The target is a DUF3291 domain-containing protein from Rhodobacterales.

Target sequence: MTIAKPQRRHIAHFNWATLVGDLGSPEVAGFETAVPRVNALAERSPGFVWRDGNERENALAIGWPRFTEDPRCIASFSVWESPEDAARYIYKTVHGAFLRQRTRWFAEGRGGQVLWWVPAGHIPDAAEARAKVDQLAAEGPGEAVFTFAALGYGPAR

Starting binder sequence: MSEEFIKEIKEDIEDFMEELPKSYKKILKRTGDEKKALQKSLENMEDFSELMLDLIEEEEKKEQ

Structure prediction before any mutation:
Amino acid sequence: MTIAKPQRRHIAHFNWATLVGDLGSPEVAGFETAVPRVNALAERSPGFVWRDGNERENALAIGWPRFTEDPRCIASFSVWESPEDAARYIYKTVHGAFLRQRTRWFAEGRGGQVLWWVPAGHIPDAAEARAKVDQLAAEGPGEAVFTFAALGYGPAR
Amino acid sequence: MSEEFIKEIKEDIEDFMEELPKSYKKILKRTGDEKKALQKSLENMEDFSELMLDLIEEEEKKEQ
Repeated sequence: MTIAKPQRRHIAHFNWATLVGDLGSPEVAGFETAVPRVNALAERSPGFVWRDGNERENALAIGWPRFTEDPRCIASFSVWESPEDAARYIYKTVHGAFLRQRTRWFAEGRGGQVLWWVPAGHIPDAAEARAKVDQLAAEGPGEAVFTFAALGYGPAR
Repeated sequence: MSEEFIKEIKEDIEDFMEELPKSYKKILKRTGDEKKALQKSLENMEDFSELMLDLIEEEEKKEQ
């Protein structure tokens, strides 16, 4: 009798940041202009599976009071075929240019991220993301929830 | 524009140009569709170029 092959897994990524000003204000207009292009580039990147649409709505949807009560809090929510694919997009290529602008648009020390494995074909919802955010906050990085730093990825510069 | 900003844009362009053919090959391998791989690569070049030009424009406004 053959043991069933392991289910192929994808990686979910939820990350958040706090803008230096409200959406619609001059302080963050450059961010708002860049976001549709950055998201389109993600969608065409190798290993891309799925992203949720609106950065403010992503933050609202998980129901965390910190996100709900501060309109400057935004989040990105995506699924990739592998951590290598996600890290390459986020740190090395197009998103890297976007990351270098973050001190211009984002408050320092007010962001974070969480990663977790999902079965291939599974698209997590906001409740799943909230559970992972809560688990990371309570326990720190581990086997069930983690960060790119825990996997050895990060900005090249 | 500062020398540091120019250097950062140049590095971003170099990184993009290094990754573009790798991404093309991966898309082609996954889809078997040369037309789709070319189209996605050209669309990526267009969006990357516009992103870089927007960043340069924003930096120039800060000097005015």

All structures and binding outcomes here are computer predictions rather than measurements.

Q: By your best estimate, does the binder variant with D12Y, E58S and E59Y strengthen, weaken or preserve binding?

A: It greatly weakens it, by this estimate. Binder D12, in helix 1, and E59, in helix 2, form salt bridges with target R100 and R104, while binder E58 only grazes the target. The variant has no reliable docked structure. Losing acids that face arginines is a plausible cause, but no single substitution can be blamed. The starting design remains the incumbent.

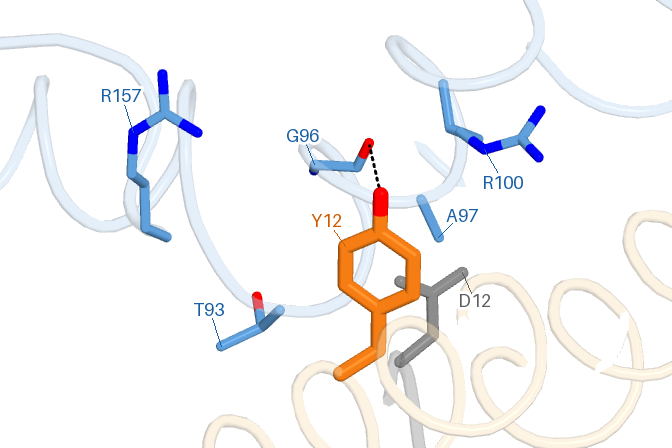
D12Y near target A97, R100 and R157, with the old side chain gray, the new one orange and target residues blue. Each close-up shows one of several predicted models, with close polar atoms joined by dashes; the text follows the consensus of the predictions, so the two can differ.

Q: How does the variant with E58T and K62W compare with the incumbent in affinity?

A: It is predicted to match it closely. In binder helix 2, T58 stays peripheral, as E58 was. W62 rests against target R104, replacing a lysine that put like charges together. That looks favorable but brings no net gain, and neither substitution is kept.

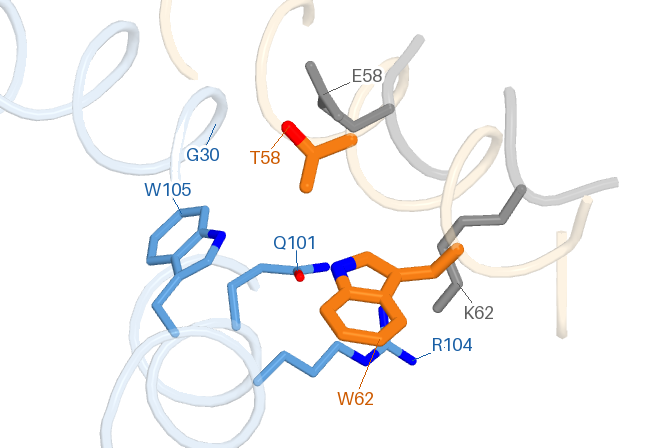
E58T and K62W with target G30, Q101, R104 and W105.

Q: Pick the word for the L55F variant's binding: stronger or weaker?

A: Stronger, in the prediction. Binder L55, in helix 2, lies against target Q101, whereas phenylalanine also reaches A97 and F98. Binder F48 and L51 gain contact with target V94, and binder D12 gains a salt bridge to target R157. The larger ring probably fills this partly hydrophobic patch better. This variant becomes the incumbent.

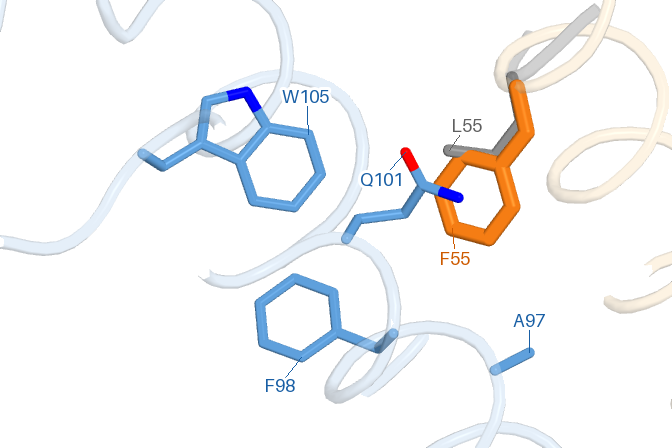
L55F with target A97, F98, Q101 and W105.

Q: What is the binding consequence of D47E?

A: Sharply reduced predicted binding. Binder D47, in helix 2, bridges to both R37 and R44 on one target helix. The longer glutamate touches target A40 and keeps the R37 bridge but loses the one to R44. Binder K40 also leaves target R44, and binder F16 leaves target V94. These losses may matter, though new salt bridges elsewhere make the size of the drop hard to explain. D47 stays.

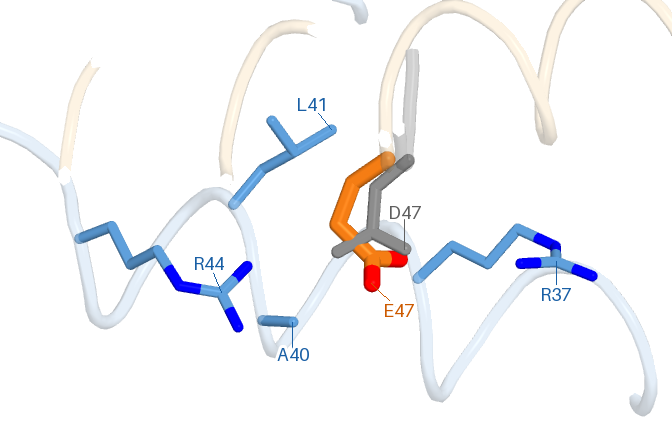
D47E with target R37, A40, L41 and R44.

Q: Is D15Q with D47E something I'd regret ordering, binding-wise?

A: Probably; modelled binding gets worse. In helix 1, binder D15 gives up its salt bridge with target R157, and the glutamine hydrogen-bonds to the backbone of target K92. Binder E11 and D12 lose R157 too, and E47 bridges to neither of its target arginines. The drop is milder than with D47E alone, so lost salt bridges cannot be the whole explanation. The incumbent stands.

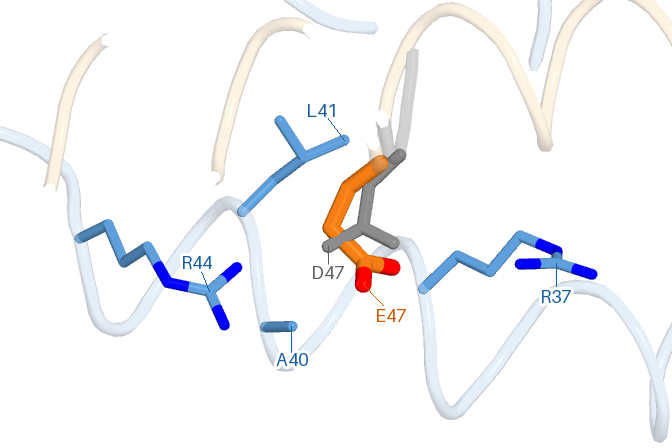
D47E with target R37, A40, L41 and R44.

Q: Is D12N with D47E likely to harm binding?

A: Yes, it is predicted to be very harmful. In the incumbent, binder D12 pairs with target R100 and R157, and binder D47 with target R37 and R44. Disturbing a charged anchor on each helix may be too much, but the variant cannot be placed with confidence, so its contacts are unknown. It is dropped.

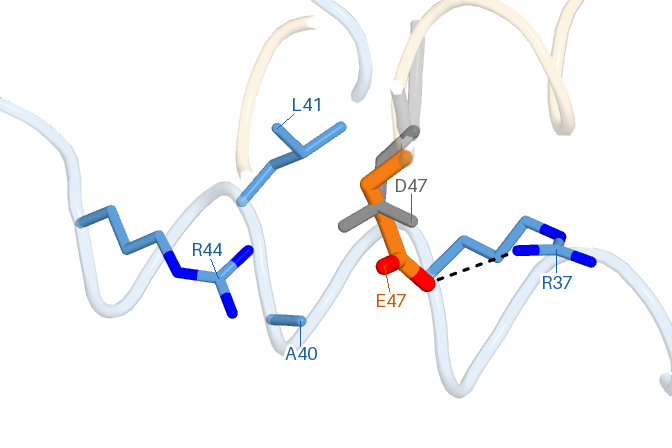
D47E with target R37, A40, L41 and R44.

Q: Would you estimate that D12N alone strengthens, weakens or preserves binding?

A: Weakens, by this estimate. Asparagine keeps the contact with target A97 and hydrogen-bonds to the backbone of target T93 and A97, but being neutral it cannot form the salt bridges to R100 and R157. In this background the exchange appears unfavorable, and D12 stays.

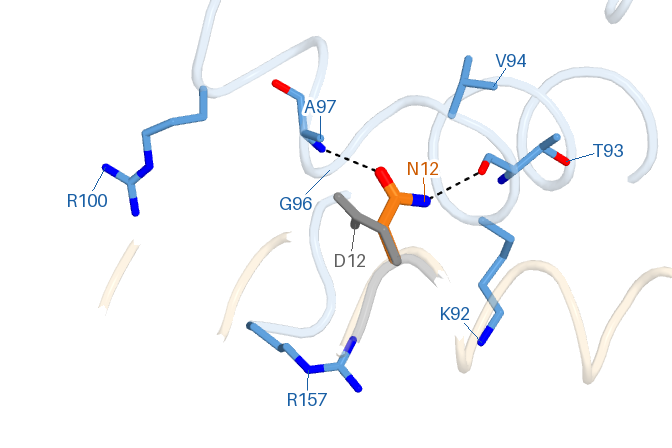
D12N with target T93, A97, R100 and R157.

Q: How does the variant with D12N and D15Q compare with the incumbent?

A: Its predicted affinity falls far short. Both binder aspartates that pair with target R157 become neutral, and binder E11 loses that arginine as well. The binder shifts, with N12 hydrogen-bonding to the backbone of target V94 and Q15 only skimming R88, K92 and T93. Helix 1 seems to lose its electrostatic hold here. Neither substitution is kept.

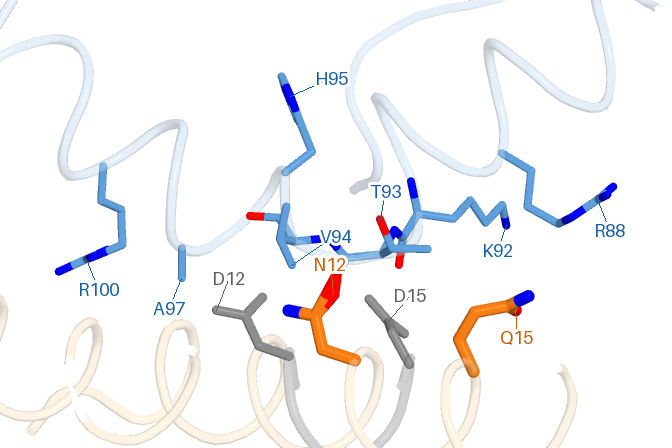
D12N and D15Q with target R88, K92, T93, V94 and R100.

Q: Stronger or weaker: which describes binding with F5L, S23D and D47E?

A: Weaker, as modelled. In binder helix 1, F5 only brushes target Q101, and leucine finds no lasting partner. Binder D23 retains serine's contact with target P46 and adds a salt bridge to R88, while binder E47 keeps both arginine bridges. These contacts look favorable and do not explain the decline. The incumbent is unchanged.

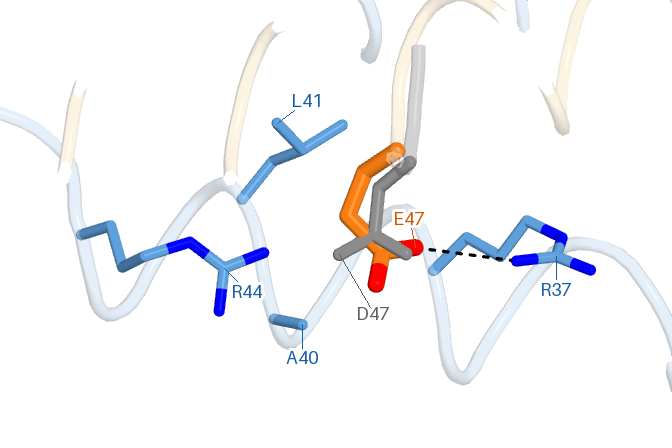
D47E with target R37, A40, L41 and R44.

Q: Can you summarise the binding consequence of D12Q, D47E and L51I?

A: Greatly reduced binding is predicted. Alongside the two acidic anchors, this variant alters binder L51, which sits in helix 2 against hydrophobic target A34, V38 and V94. No dependable complex emerges, and D47E is already costly in this background, so little can be inferred about the other two substitutions. All are discarded.

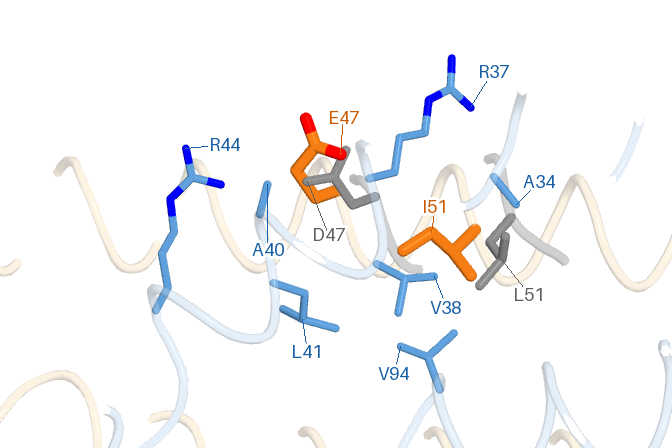
L51I and D47E with target A34, R37, V38, R44 and V94.

Q: Would I regret ordering the variant with D12N, K26E and E43A?

A: No, computed binding improves. Binder N12 replaces its salt bridges with a hydrogen bond to target R100. In helix 1, K26E keeps the contact with target P46 and removes a positive charge beside target R88. In helix 2, E43A gives up a salt bridge to target R44 but preserves the close contact and backbone hydrogen bond.

Since D12N alone is unfavorable, the gain presumably depends on one or both companions, perhaps through relief of the repulsion at R88. All three join L55F in the new incumbent.

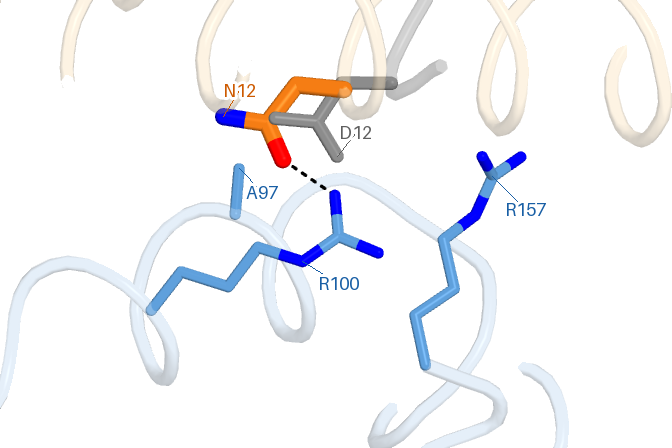
D12N with target A97, R100 and R157.

Q: Are K40Q and L51I together likely to be harmful to binding?

A: No, they are predicted to be neutral. In helix 2, binder Q40 leans on target R44 as the lysine does. Isoleucine at binder position 51 trades target A34 and V94 for R37 and V38, while binder D54 loses its salt bridge to R37. One set of contacts seems to substitute for another, and the incumbent stays.

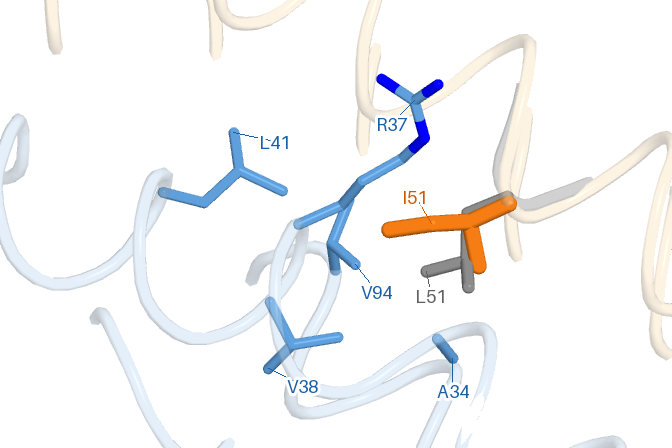
L51I with target A34, R37, V38 and V94.

Q: What is your best estimate for R30T: does it strengthen, weaken or preserve binding?

A: Weakens, by this estimate. Binder R30, in helix 1, touches target P46 and forms salt bridges with E81 and D85, despite lying near target R88. Short, neutral threonine holds none of these contacts, and binder E26 ends up near the like-charged target D85. This acidic patch apparently needs a long, positive partner, so R30 stays.

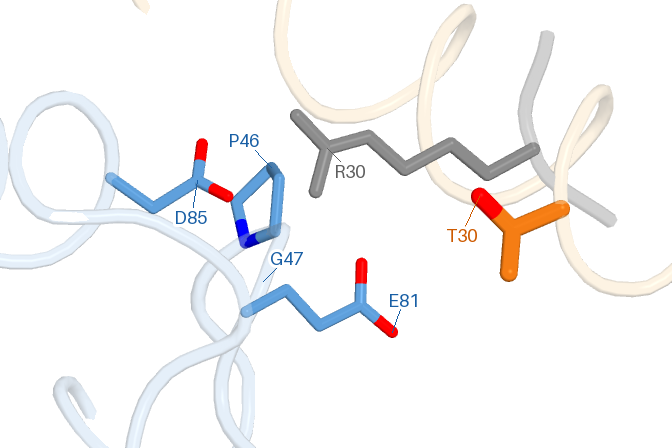
R30T with target P46, G47, E81 and D85.

Q: How does adding D15Q and D47E to the present incumbent affect affinity?

A: The variant is predicted to outperform it. Binder Q15 exchanges salt bridges with target R100 and R157 for contact with K92. Binder E47 keeps its bridges to target R37 and R44 and adds contact with A40. Binder N12 now hydrogen-bonds to the backbone of target G96 and A97.

The same pair is unfavorable without D12N, K26E and E43A, so its value depends on the background. Better seating of both helices is a possible reason, though neither substitution can be credited alone. Both enter the new incumbent.

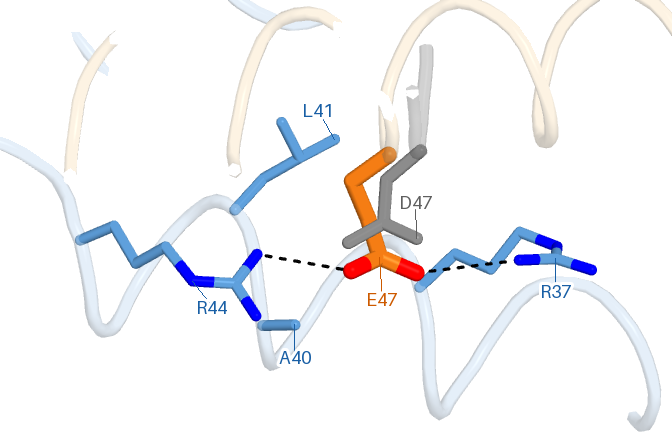
D47E with target R37, A40, L41 and R44.

Q: Which word fits binding with N44L and F55Y, stronger or weaker?

A: Much weaker, in the prediction. In helix 2, binder N44 hydrogen-bonds to target R44 and the backbone of L41; leucine touches both but cannot form those bonds. Binder Y55 keeps target A97 and Q101 but loses W105, and binder E47 loses its bridge to target R44. Either the missing hydrogen bonds or a hydroxyl in a hydrophobic patch could be responsible. Neither substitution is kept.

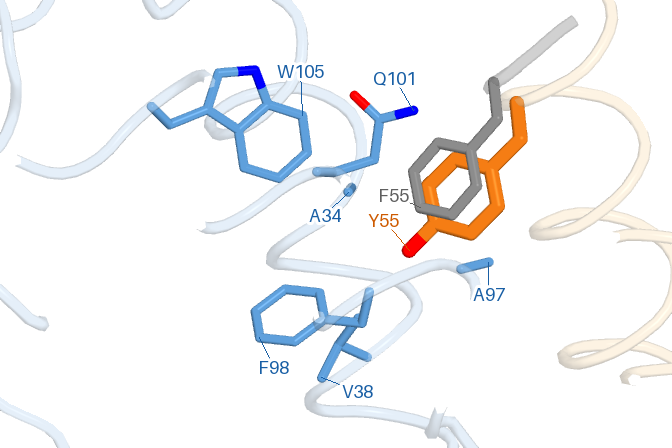
F55Y with target A97, F98, Q101 and W105.

Q: What is the binding consequence of I27F, E47Y and F55Y?

A: Severely reduced predicted binding. Binder I27, in helix 1, lies against the target loop at P46, where a ring may be too bulky. E47Y removes the charge between target R37 and R44, and F55Y again adds a hydroxyl. With no trustworthy docked structure, these causes remain conjecture. The incumbent holds.

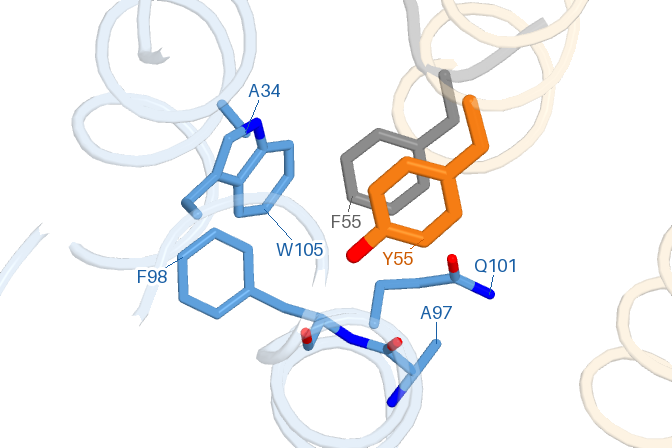
F55Y with target A97, F98, Q101 and W105.

The best design overall carries D12N, D15Q, K26E, E43A, D47E and L55F. It has a confidently modelled interface and is predicted to bind far better than the start.

Final binder sequence: MSEEFIKEIKENIEQFMEELPKSYKEILKRTGDEKKALQKSLANMEEFSELMLDFIEEEEKKEQ

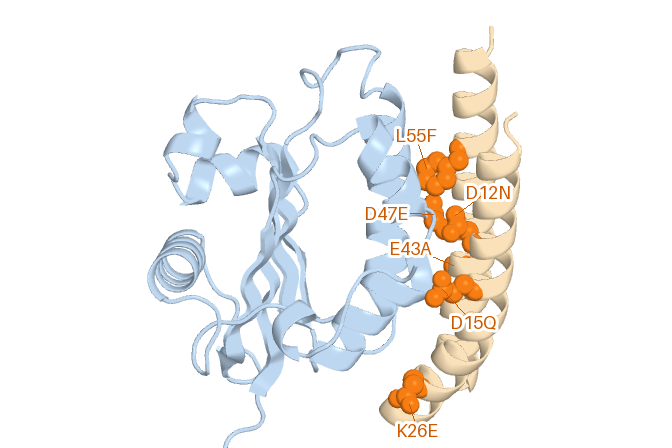
The final complex, with the target pale blue, the binder pale orange and side chains that differ from the start as orange spheres.

For binder helix 2, the predictions favor phenylalanine at 55 against target A97, Q101 and W105, the only gain traced to a single substitution. They also favor an aliphatic residue at 51 near target V38, a hydrogen-bonding asparagine at 44, and an acid at 47 between target R37 and R44. Binder D54 and E59 supply further salt bridges, while positions 40, 58 and 62 appear tolerant.

For helix 1, they favor arginine at 30 facing target E81 and D85, and glutamate at 26, introduced together with D12N and alanine at 43. Only with those three in place is Q15 with E47 predicted to help; without them, aspartates at 12, 15 and 47 fare better.

The predictions argue against a short neutral residue at 30 and against neutralizing 12 and 15 on their own. Tyrosine at 12, 47 or 55 and leucine at 44 also look risky, though each appears only alongside other substitutions.